# Nanobody substitutions against a DUF2190 family protein

The target is a DUF2190 family protein from a Kiritimatiellia bacterium, possibly a single domain of it. All structures and binding effects here are a model's educated guesses, and none has been measured.

Target sequence: MDARYVQRGDAIDHTPMADVAAGDIVVLANKVVGVAKLDIKTGELGALALTGVYEVAKATGFAVAAGMEVGWNPTTKQAVAAGTSGSVKLGHAVALAAAGDTLVYVRLCQGLN

Starting nanobody: QVQLVESGGGLVQAGGSLRLSCAASGFTVRDYSMRWYRQAPGKEREWVAAIRGGGTRTYYADSVKGRFTISRDNAKNTVYLQMNSLKPEDTAVYYCNVDELSESLRLTKYWGQGTQVTVSA

Predicted complex (target, then binder):
Amino acid sequence: MDARYVQRGDAIDHTPMADVAAGDIVVLANKVVGVAKLDIKTGELGALALTGVYEVAKATGFAVAAGMEVGWNPTTKQAVAAGTSGSVKLGHAVALAAAGDTLVYVRLCQGLN
Amino acid sequence: QVQLVESGGGLVQAGGSLRLSCAASGFTVRDYSMRWYRQAPGKEREWVAAIRGGGTRTYYADSVKGRFTISRDNAKNTVYLQMNSLKPEDTAVYYCNVDELSESLRLTKYWGQGTQVTVSA
């Protein structure tokens, strides 16, 4: 048996080096993207959600169709086109967001990075 | 039943001000991101301003930053767009919008009927 079910893995522990607000997107090791559902103070143990659908601030200038990959720019704190320089992969849009839209609904998807 | 009714549009001289209202029913404006869009004749609808659901964070198109302010009054279930230092290029029909994502991940966009803003030179 190569694998045994243990749990769903919907969240991981996180002890941040700076205060994290509820609703913040946190990038770990340039690979894992999680959402803090509660405030987490520096040095304190909290949790990051690894799954779910989130309303995310979106840069203008690109459109995404449902199912298309979406990037995250941790500097500008906006969803960006997949493959944009300085971005990490966030997940997939669950509905159309037009080029002029400033919000996008994204299902978090781990394993893209 | 979700309804959005815009009001407060009119004719104003350049440099003037208007405040638009969007009266909402069928949902609580506190809990949803609310947005203003505008559409000038012969042009595509463009986003103007947004206020985040569940909070007070606001966002603006570059063309209106520093001149327009979005706000809401939860007691009146109403969203406002304060428009200052108006320019002829602000002339458009202004629309209020809310989006709803269902449990089955179906996105529905709700729009009001619009209110005309005309800015004379």
């Amino acid at each position: 048996m190569d694998a045994r079910y243990v749990q769903r893995g919907d969240a991981i522990d996180h002890t941040p080096m700076a205060d994290v607000a509820a609703g913040d997107i946190v990038v770990l090791a340039n690979k894992v993207v999680g959402v803090a559902k509660l405030d987490i103070k520096t040095g304190e143990l909290g949790a990051l959600a690894l799954t779910g659908v989130y309303e995310v601030a979106k840069a203008t200038g690109f459109a995404v169709a449902a199912g298309m990959e979406v990037g995250w720019n941790p500097t500008t704190k906006q969803a960006v086109a997949a493959g944009t320089s300085g971005s990490v992969k966030l997940g997939h849009a669950v509905a159309l967001a037009a080029a002029g839209d400033t919000l996008v609904y994204v299902r978090l998807c781990q394993g893209l990075n | 039943q979700v309804q959005l009714v815009e009001s407060g549009g009119g004719l104003v001289q350049a440099g003037g001000s208007l405040r638009l209202s969007c009266a909402a029913s069928g949902f609580t404006v506190r809990d949803y991101s609310m947005r203003w869009y505008r559409q000038a004749p012969g042009k595509e609808r463009e986003w103007v301003a947004a206020i985040r659901g569940g909070g007070t964070r606001t966002y603006y198109a570059d063309s209106v930053k520093g001149r327009f302010t979005i706000s809401r009054d939860n007691a009146k279930n109403t969203v406002y767009l304060q428009m200052n230092s108006l320019k002829p290029e602000d002339t458009a029909v202004y629309y209020c919008n809310v989006d709803e994502l269902s449990e089955s991940l179906r996105l529905t966009k709700y729009w009001g009927q619009g209110t005309q803003v005309t800015v004379s030179a």

Numbering runs sequentially along each chain, without an antibody scheme. The binder sits on a site made of strands and loops. Its Ser33 (CDR1) and Arg52 (CDR2) engage target Glu55, while its Arg35 (CDR1) and Tyr37 (framework) engage target Asp101. Binder Trp47, also in the framework, rests on target Thr102. From CDR3, binder Leu101, Leu105 and Leu107 cover a hydrophobic patch of target Val94, Ala95 and Tyr105.

Each step makes one substitution in the parent sequence, the best design so far, and is compared with it.

## CDR1 and the CDR3 loop

With arginine 35 to methionine installed, the nanobody is predicted to be a roughly equivalent binder. Methionine keeps the arginine's packing on target Leu103 but gives up its salt bridge to target Asp101. Binder Asp99 now packs against target Tyr105, which may offset that loss. The parent sequence stays as it is.

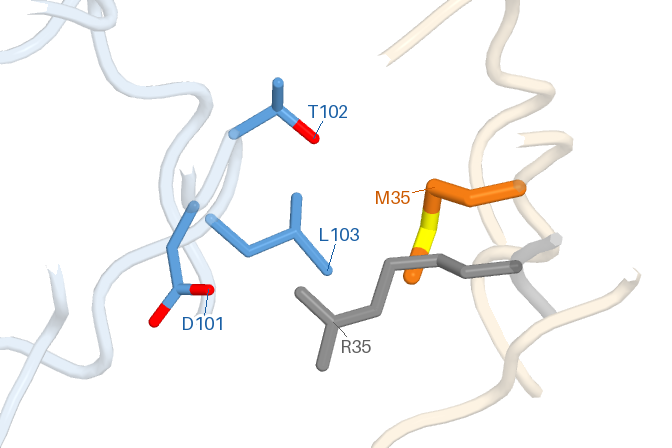
Arginine 35 to methionine near target Asp101, Thr102 and Leu103, with the old side chain gray, the new one orange and the target blue. In every panel, a dashed line is a polar contact in that particular model; the text counts only contacts that most of the models share.

For predicted binding, serine 102 to aspartate in CDR3 is detrimental. The serine has no stable contact with the target, yet the model cannot place the variant reliably. The contacts offer no explanation, and serine stays.

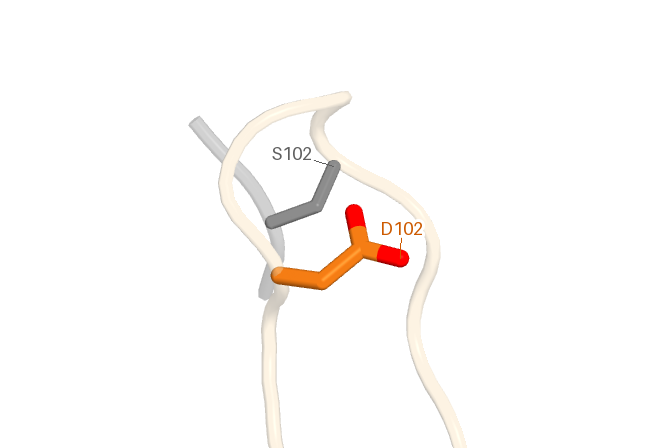
Serine 102 to aspartate, with no target residue near enough to draw.

Were the binder to take on leucine 105 to glycine, the expected result would be a loss of binding. The leucine lies against target Val94, and without it no dependable pose emerges. Glycine removes the hydrophobic side chain and may also loosen CDR3, so leucine is retained.

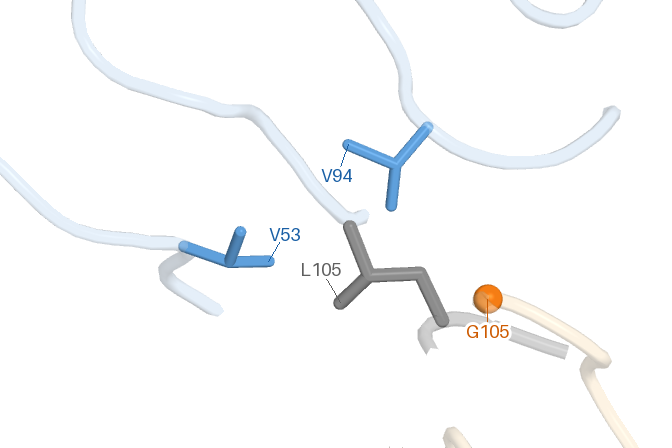
Leucine 105 to glycine, with target Val53 and Val94.

The predicted affinity class for serine 33 to lysine is severely compromised. The serine hydrogen bonds to target Glu55, whereas the variant's placement is uncertain. Lysine could in principle pair with glutamate, but it is probably too long for this spot and is set aside.

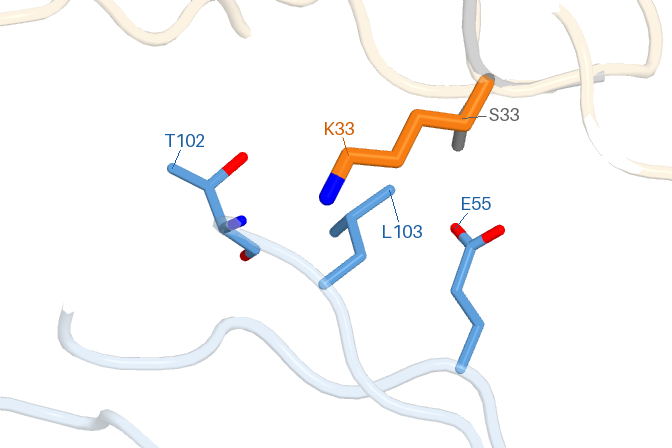
Serine 33 to lysine, laid onto the parent's pose, with target Glu55, Thr102 and Leu103.

Our model suggests that leucine 101 to valine greatly hinders recognition of the target. The leucine spans target Val94 and Tyr105, while the valine variant finds no convincing pose. Valine is also hydrophobic, but it is shorter and branches near the backbone, so it may not reach the patch. Leucine remains.

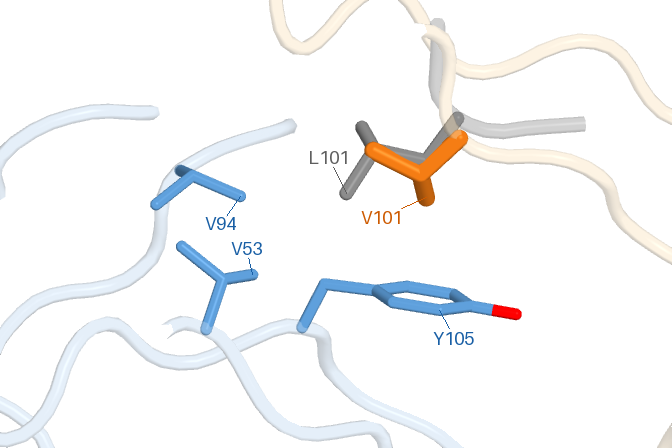
Leucine 101 to valine, with target Val53, Val94 and Tyr105.

## CDR2 and the surface around target Glu55

The arginine 52 to tyrosine change is about neutral for predicted binding. Arginine forms a salt bridge with target Glu55 and a hydrogen bond to its backbone, whereas tyrosine packs on target Ala57 and Leu103. Binder Ser33 also settles against Leu103, and binder Tyr59 hydrogen bonds to the backbone of target Lys77, although binder Arg57 comes near that lysine's like charge. The gains and losses appear to cancel, and the parent sequence is unchanged.

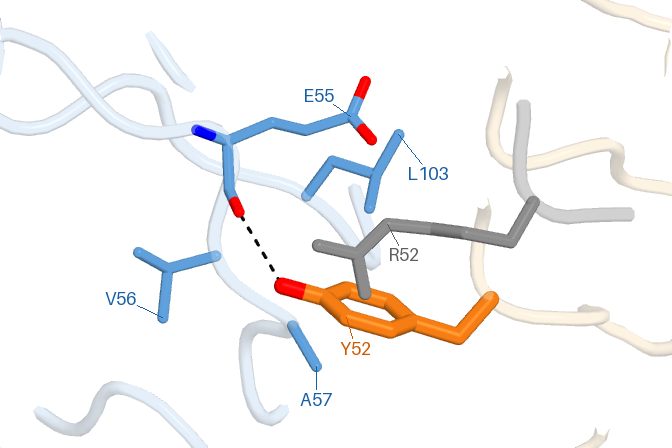
Arginine 52 to tyrosine, with target Glu55, Val56, Ala57 and Leu103.

With serine 33 to asparagine installed, the nanobody is expected to be a far inferior binder. The serine's hydrogen bond to target Glu55 gives way to an unresolved pose, even though asparagine can also donate hydrogen bonds. Together with the lysine result, this suggests there is little room here, and serine is kept.

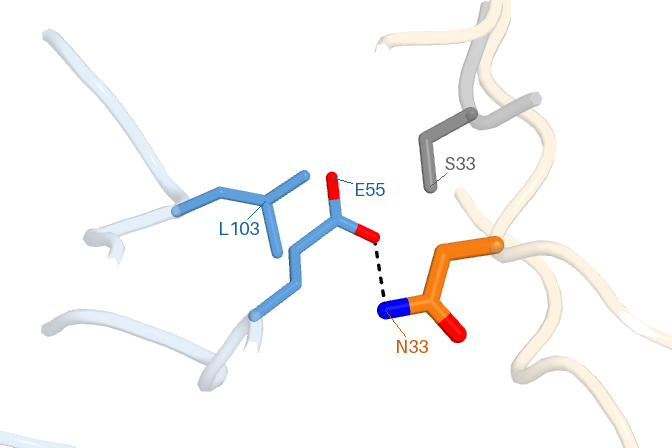
Serine 33 to asparagine, with target Glu55 and Leu103.

For modelled binding, arginine 52 to methionine is beneficial. Like tyrosine, methionine trades the bonds to target Glu55 for packing on target Ala57 and Leu103. Binder Ser33 again meets Leu103 and binder Tyr59 bonds to the backbone of target Lys77, but this time binder Arg57 packs along that lysine. A slim, flexible side chain may fit this nonpolar surface more comfortably than a rigid ring. The variant becomes the parent sequence.

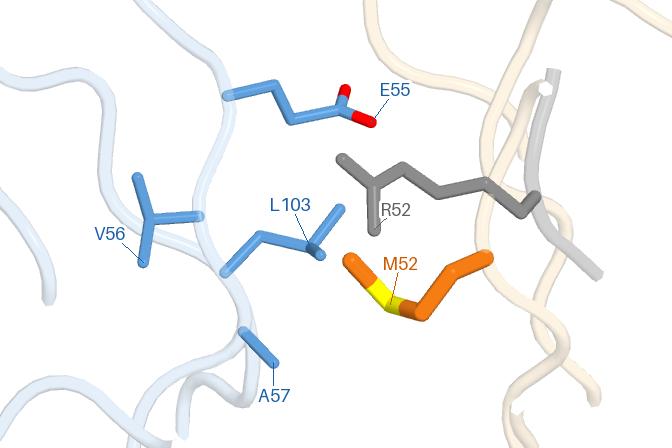
Arginine 52 to methionine, with target Glu55, Val56, Ala57 and Leu103.

Were the binder to take on tyrosine 59 to histidine, binding would be predicted to weaken. Both rings rest on target Ala57 and Gln78, but the shorter histidine loses the hydrogen bond to the backbone of target Lys77. A new salt bridge from binder Lys109 to target Asp101 apparently cannot make up for it, and tyrosine stays.

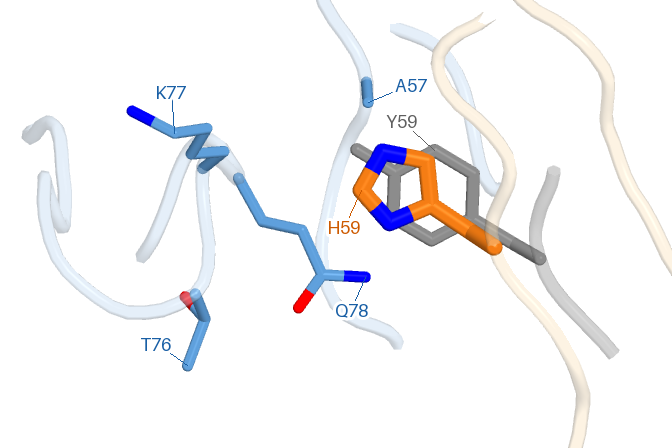
Tyrosine 59 to histidine, with target Ala57, Thr76, Lys77 and Gln78.

## The hydrophobic patch and its borders

The computed affinity class for leucine 101 to aspartate is heavily compromised. Leucine's packing on target Val94 and Tyr105 is replaced by no trustworthy pose. Burying a carboxylate against a hydrophobic surface is probably costly, especially near the acidic target Glu55. The substitution is dropped.

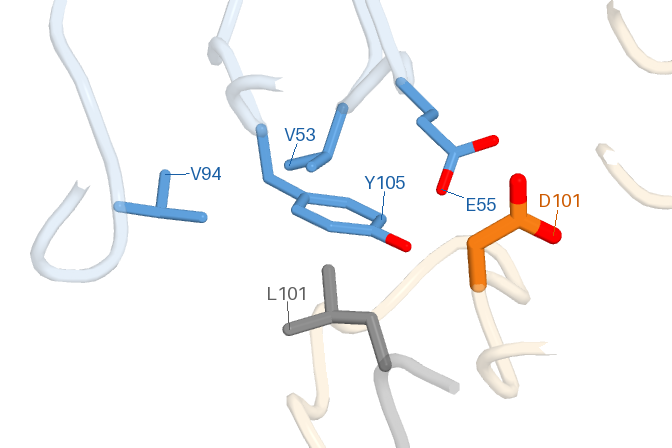
Leucine 101 to aspartate, with target Val53, Glu55, Val94 and Tyr105.

Our model suggests that aspartate 99 to asparagine in CDR3 enhances recognition of the target. The aspartate only grazes target Leu103 and Tyr105, and asparagine brushes these and target Glu55. Elsewhere, binder Lys109 gains a salt bridge to target Asp101. With so little direct contact, the benefit plausibly comes from shedding a negative charge near an acidic surface while keeping shape and polarity. Asn99 joins Met52 in the parent sequence.

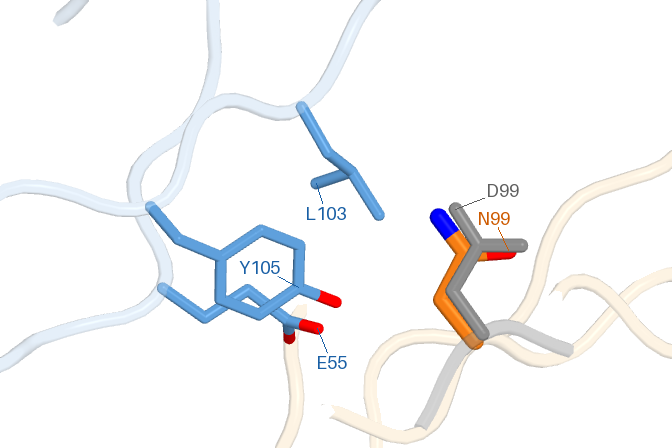
Aspartate 99 to asparagine, with target Glu55, Leu103 and Tyr105.

The leucine 107 to phenylalanine change badly hurts predicted binding. Leucine sits against target Ala95 and Tyr105, and the model cannot settle on a placement for the variant. The larger, flat ring may not fit the same space, so leucine is retained.

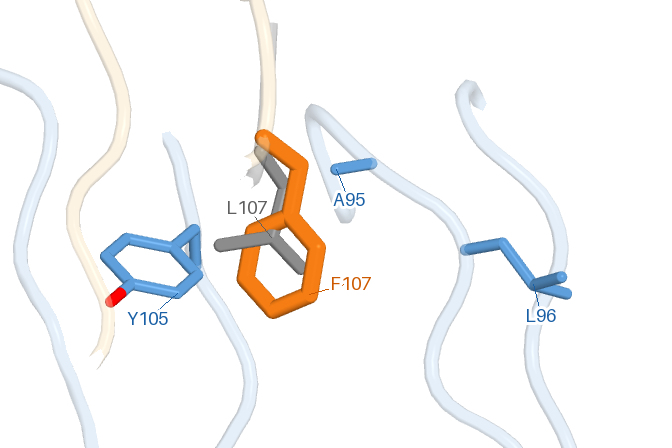
Leucine 107 to phenylalanine, with target Ala95, Leu96 and Tyr105.

With alanine 50 to serine installed in CDR2, the nanobody should prove an essentially equivalent binder, according to the model. Alanine makes no lasting contact, and serine merely skims target Thr102. Binder Arg57 also lies near the like charge of target Lys77. The hydroxyl seems to add nothing useful and is not carried forward.

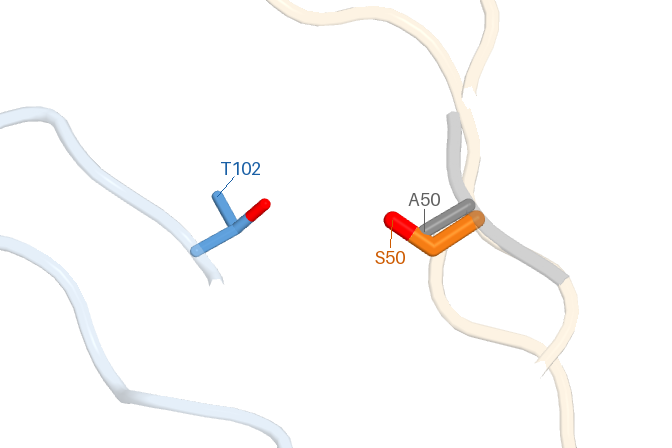
Alanine 50 to serine, with target Thr102.

For expected binding, leucine 101 to phenylalanine is detrimental. In this parent the leucine packs on target Tyr105, and the ring extends that contact to target Val53, Val94 and Ala95. However, binder Leu105 loses its hold on Val94, so the ring may gain its surface by displacing a neighbor. Leucine stays, having outperformed smaller, charged and larger replacements.

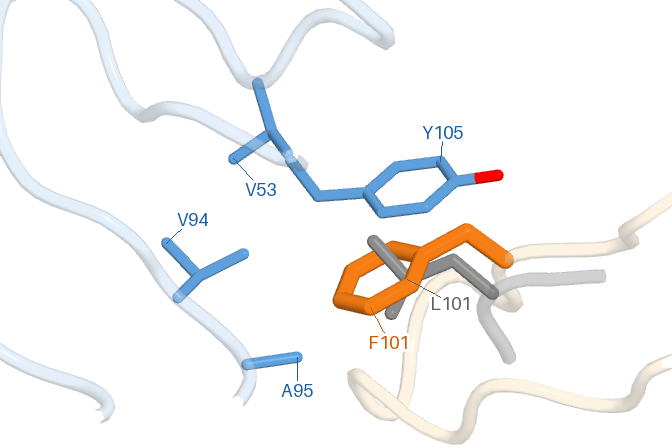
Leucine 101 to phenylalanine, with target Val53, Val94, Ala95 and Tyr105.

## The side chains around target Leu103

Were the current parent sequence to take on arginine 35 to methionine, the predicted result would be an improvement in binding. Here the arginine hydrogen bonds to target Thr102 and packs on target Leu103, and methionine keeps only the packing. Binder Leu101 regains target Val94, although binder Arg57 sits near the positive charge of target Lys77.

The same substitution is about neutral in the starting design, where it costs a salt bridge to target Asp101. Binder Lys109 now supplies that pairing, which may make the arginine easier to give up. Met35 enters the parent sequence.

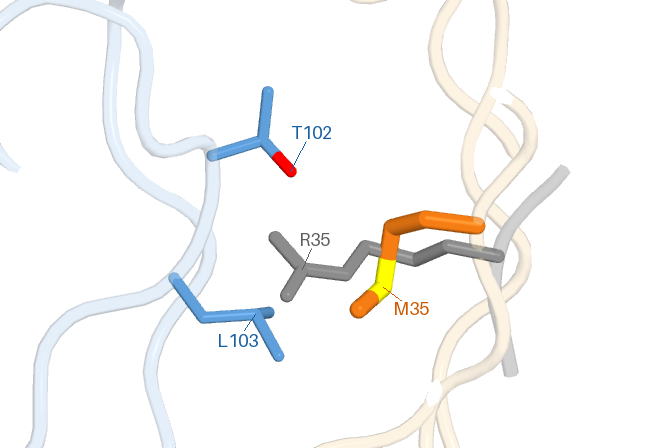
Arginine 35 to methionine, with target Thr102 and Leu103.

The modelled affinity class for asparagine 99 to isoleucine is compromised. Both side chains pack on target Tyr105, so the contacts do not account for the difference. Taken with the aspartate comparison, the result suggests a preference for a neutral polar residue, and asparagine stays.

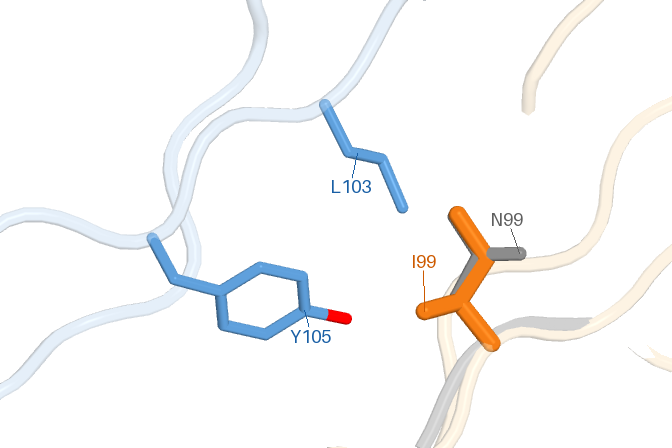
Asparagine 99 to isoleucine, with target Leu103 and Tyr105.

Our model suggests that methionine 52 to arginine strongly hinders recognition of the target. Arginine recovers its salt bridge and backbone hydrogen bond with target Glu55 but abandons methionine's packing on target Ala57 and Leu103. Binder Ser33 also leaves Leu103, and binder Arg57 parts from target Lys77, losing the packing along with the charge repulsion. The snug fit seems to be worth more than the ion pair, and methionine is kept.

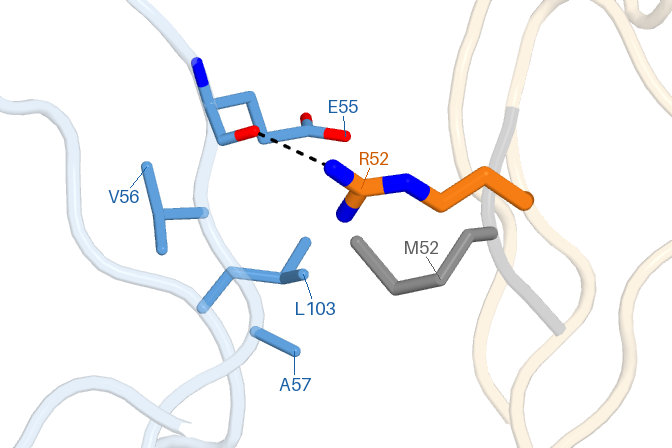
Methionine 52 to arginine, with target Glu55, Val56, Ala57 and Leu103.

## What the target wants from a binder

The best design carries Met35, Met52 and Asn99. It is predicted to bind far better than the start, and its interface is modelled with moderate confidence.

Final nanobody: QVQLVESGGGLVQAGGSLRLSCAASGFTVRDYSMMWYRQAPGKEREWVAAIMGGGTRTYYADSVKGRFTISRDNAKNTVYLQMNSLKPEDTAVYYCNVNELSESLRLTKYWGQGTQVTVSA

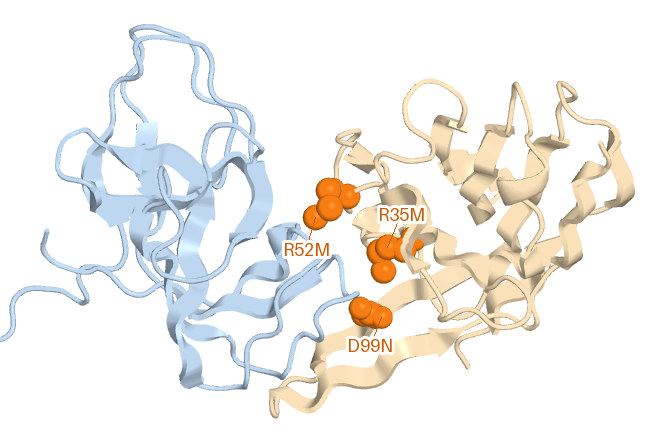
The final complex, with the target pale blue, the binder pale orange and the substituted side chains as orange spheres.

The predictions favor flexible, nonpolar side chains around target Leu103: methionine at binder position 52, which also covers target Ala57, and at position 35 once the other substitutions are present. On the target's Val94, Ala95 and Tyr105 patch, they favor leucines at binder positions 101, 105 and 107, with a neutral, polar Asn99 alongside.

The favored polar contacts are a small binder Ser33 bonding to target Glu55 and binder Tyr59 reaching the backbone of target Lys77. In the final model, binder Arg57 and Lys109 form salt bridges with target Asp24 and Asp101 respectively, and binder Trp47 rests on target Thr102, though none of these three binder positions is tested by substitution.

On the binder, the predictions argue against larger residues at 33, aspartate at 99, 101 or 102, isoleucine at 99, histidine at 59, shorter side chains at 101 or 105, and phenylalanine at 101 or 107. They also disfavor arginine at 52, where a salt bridge comes at the expense of close packing.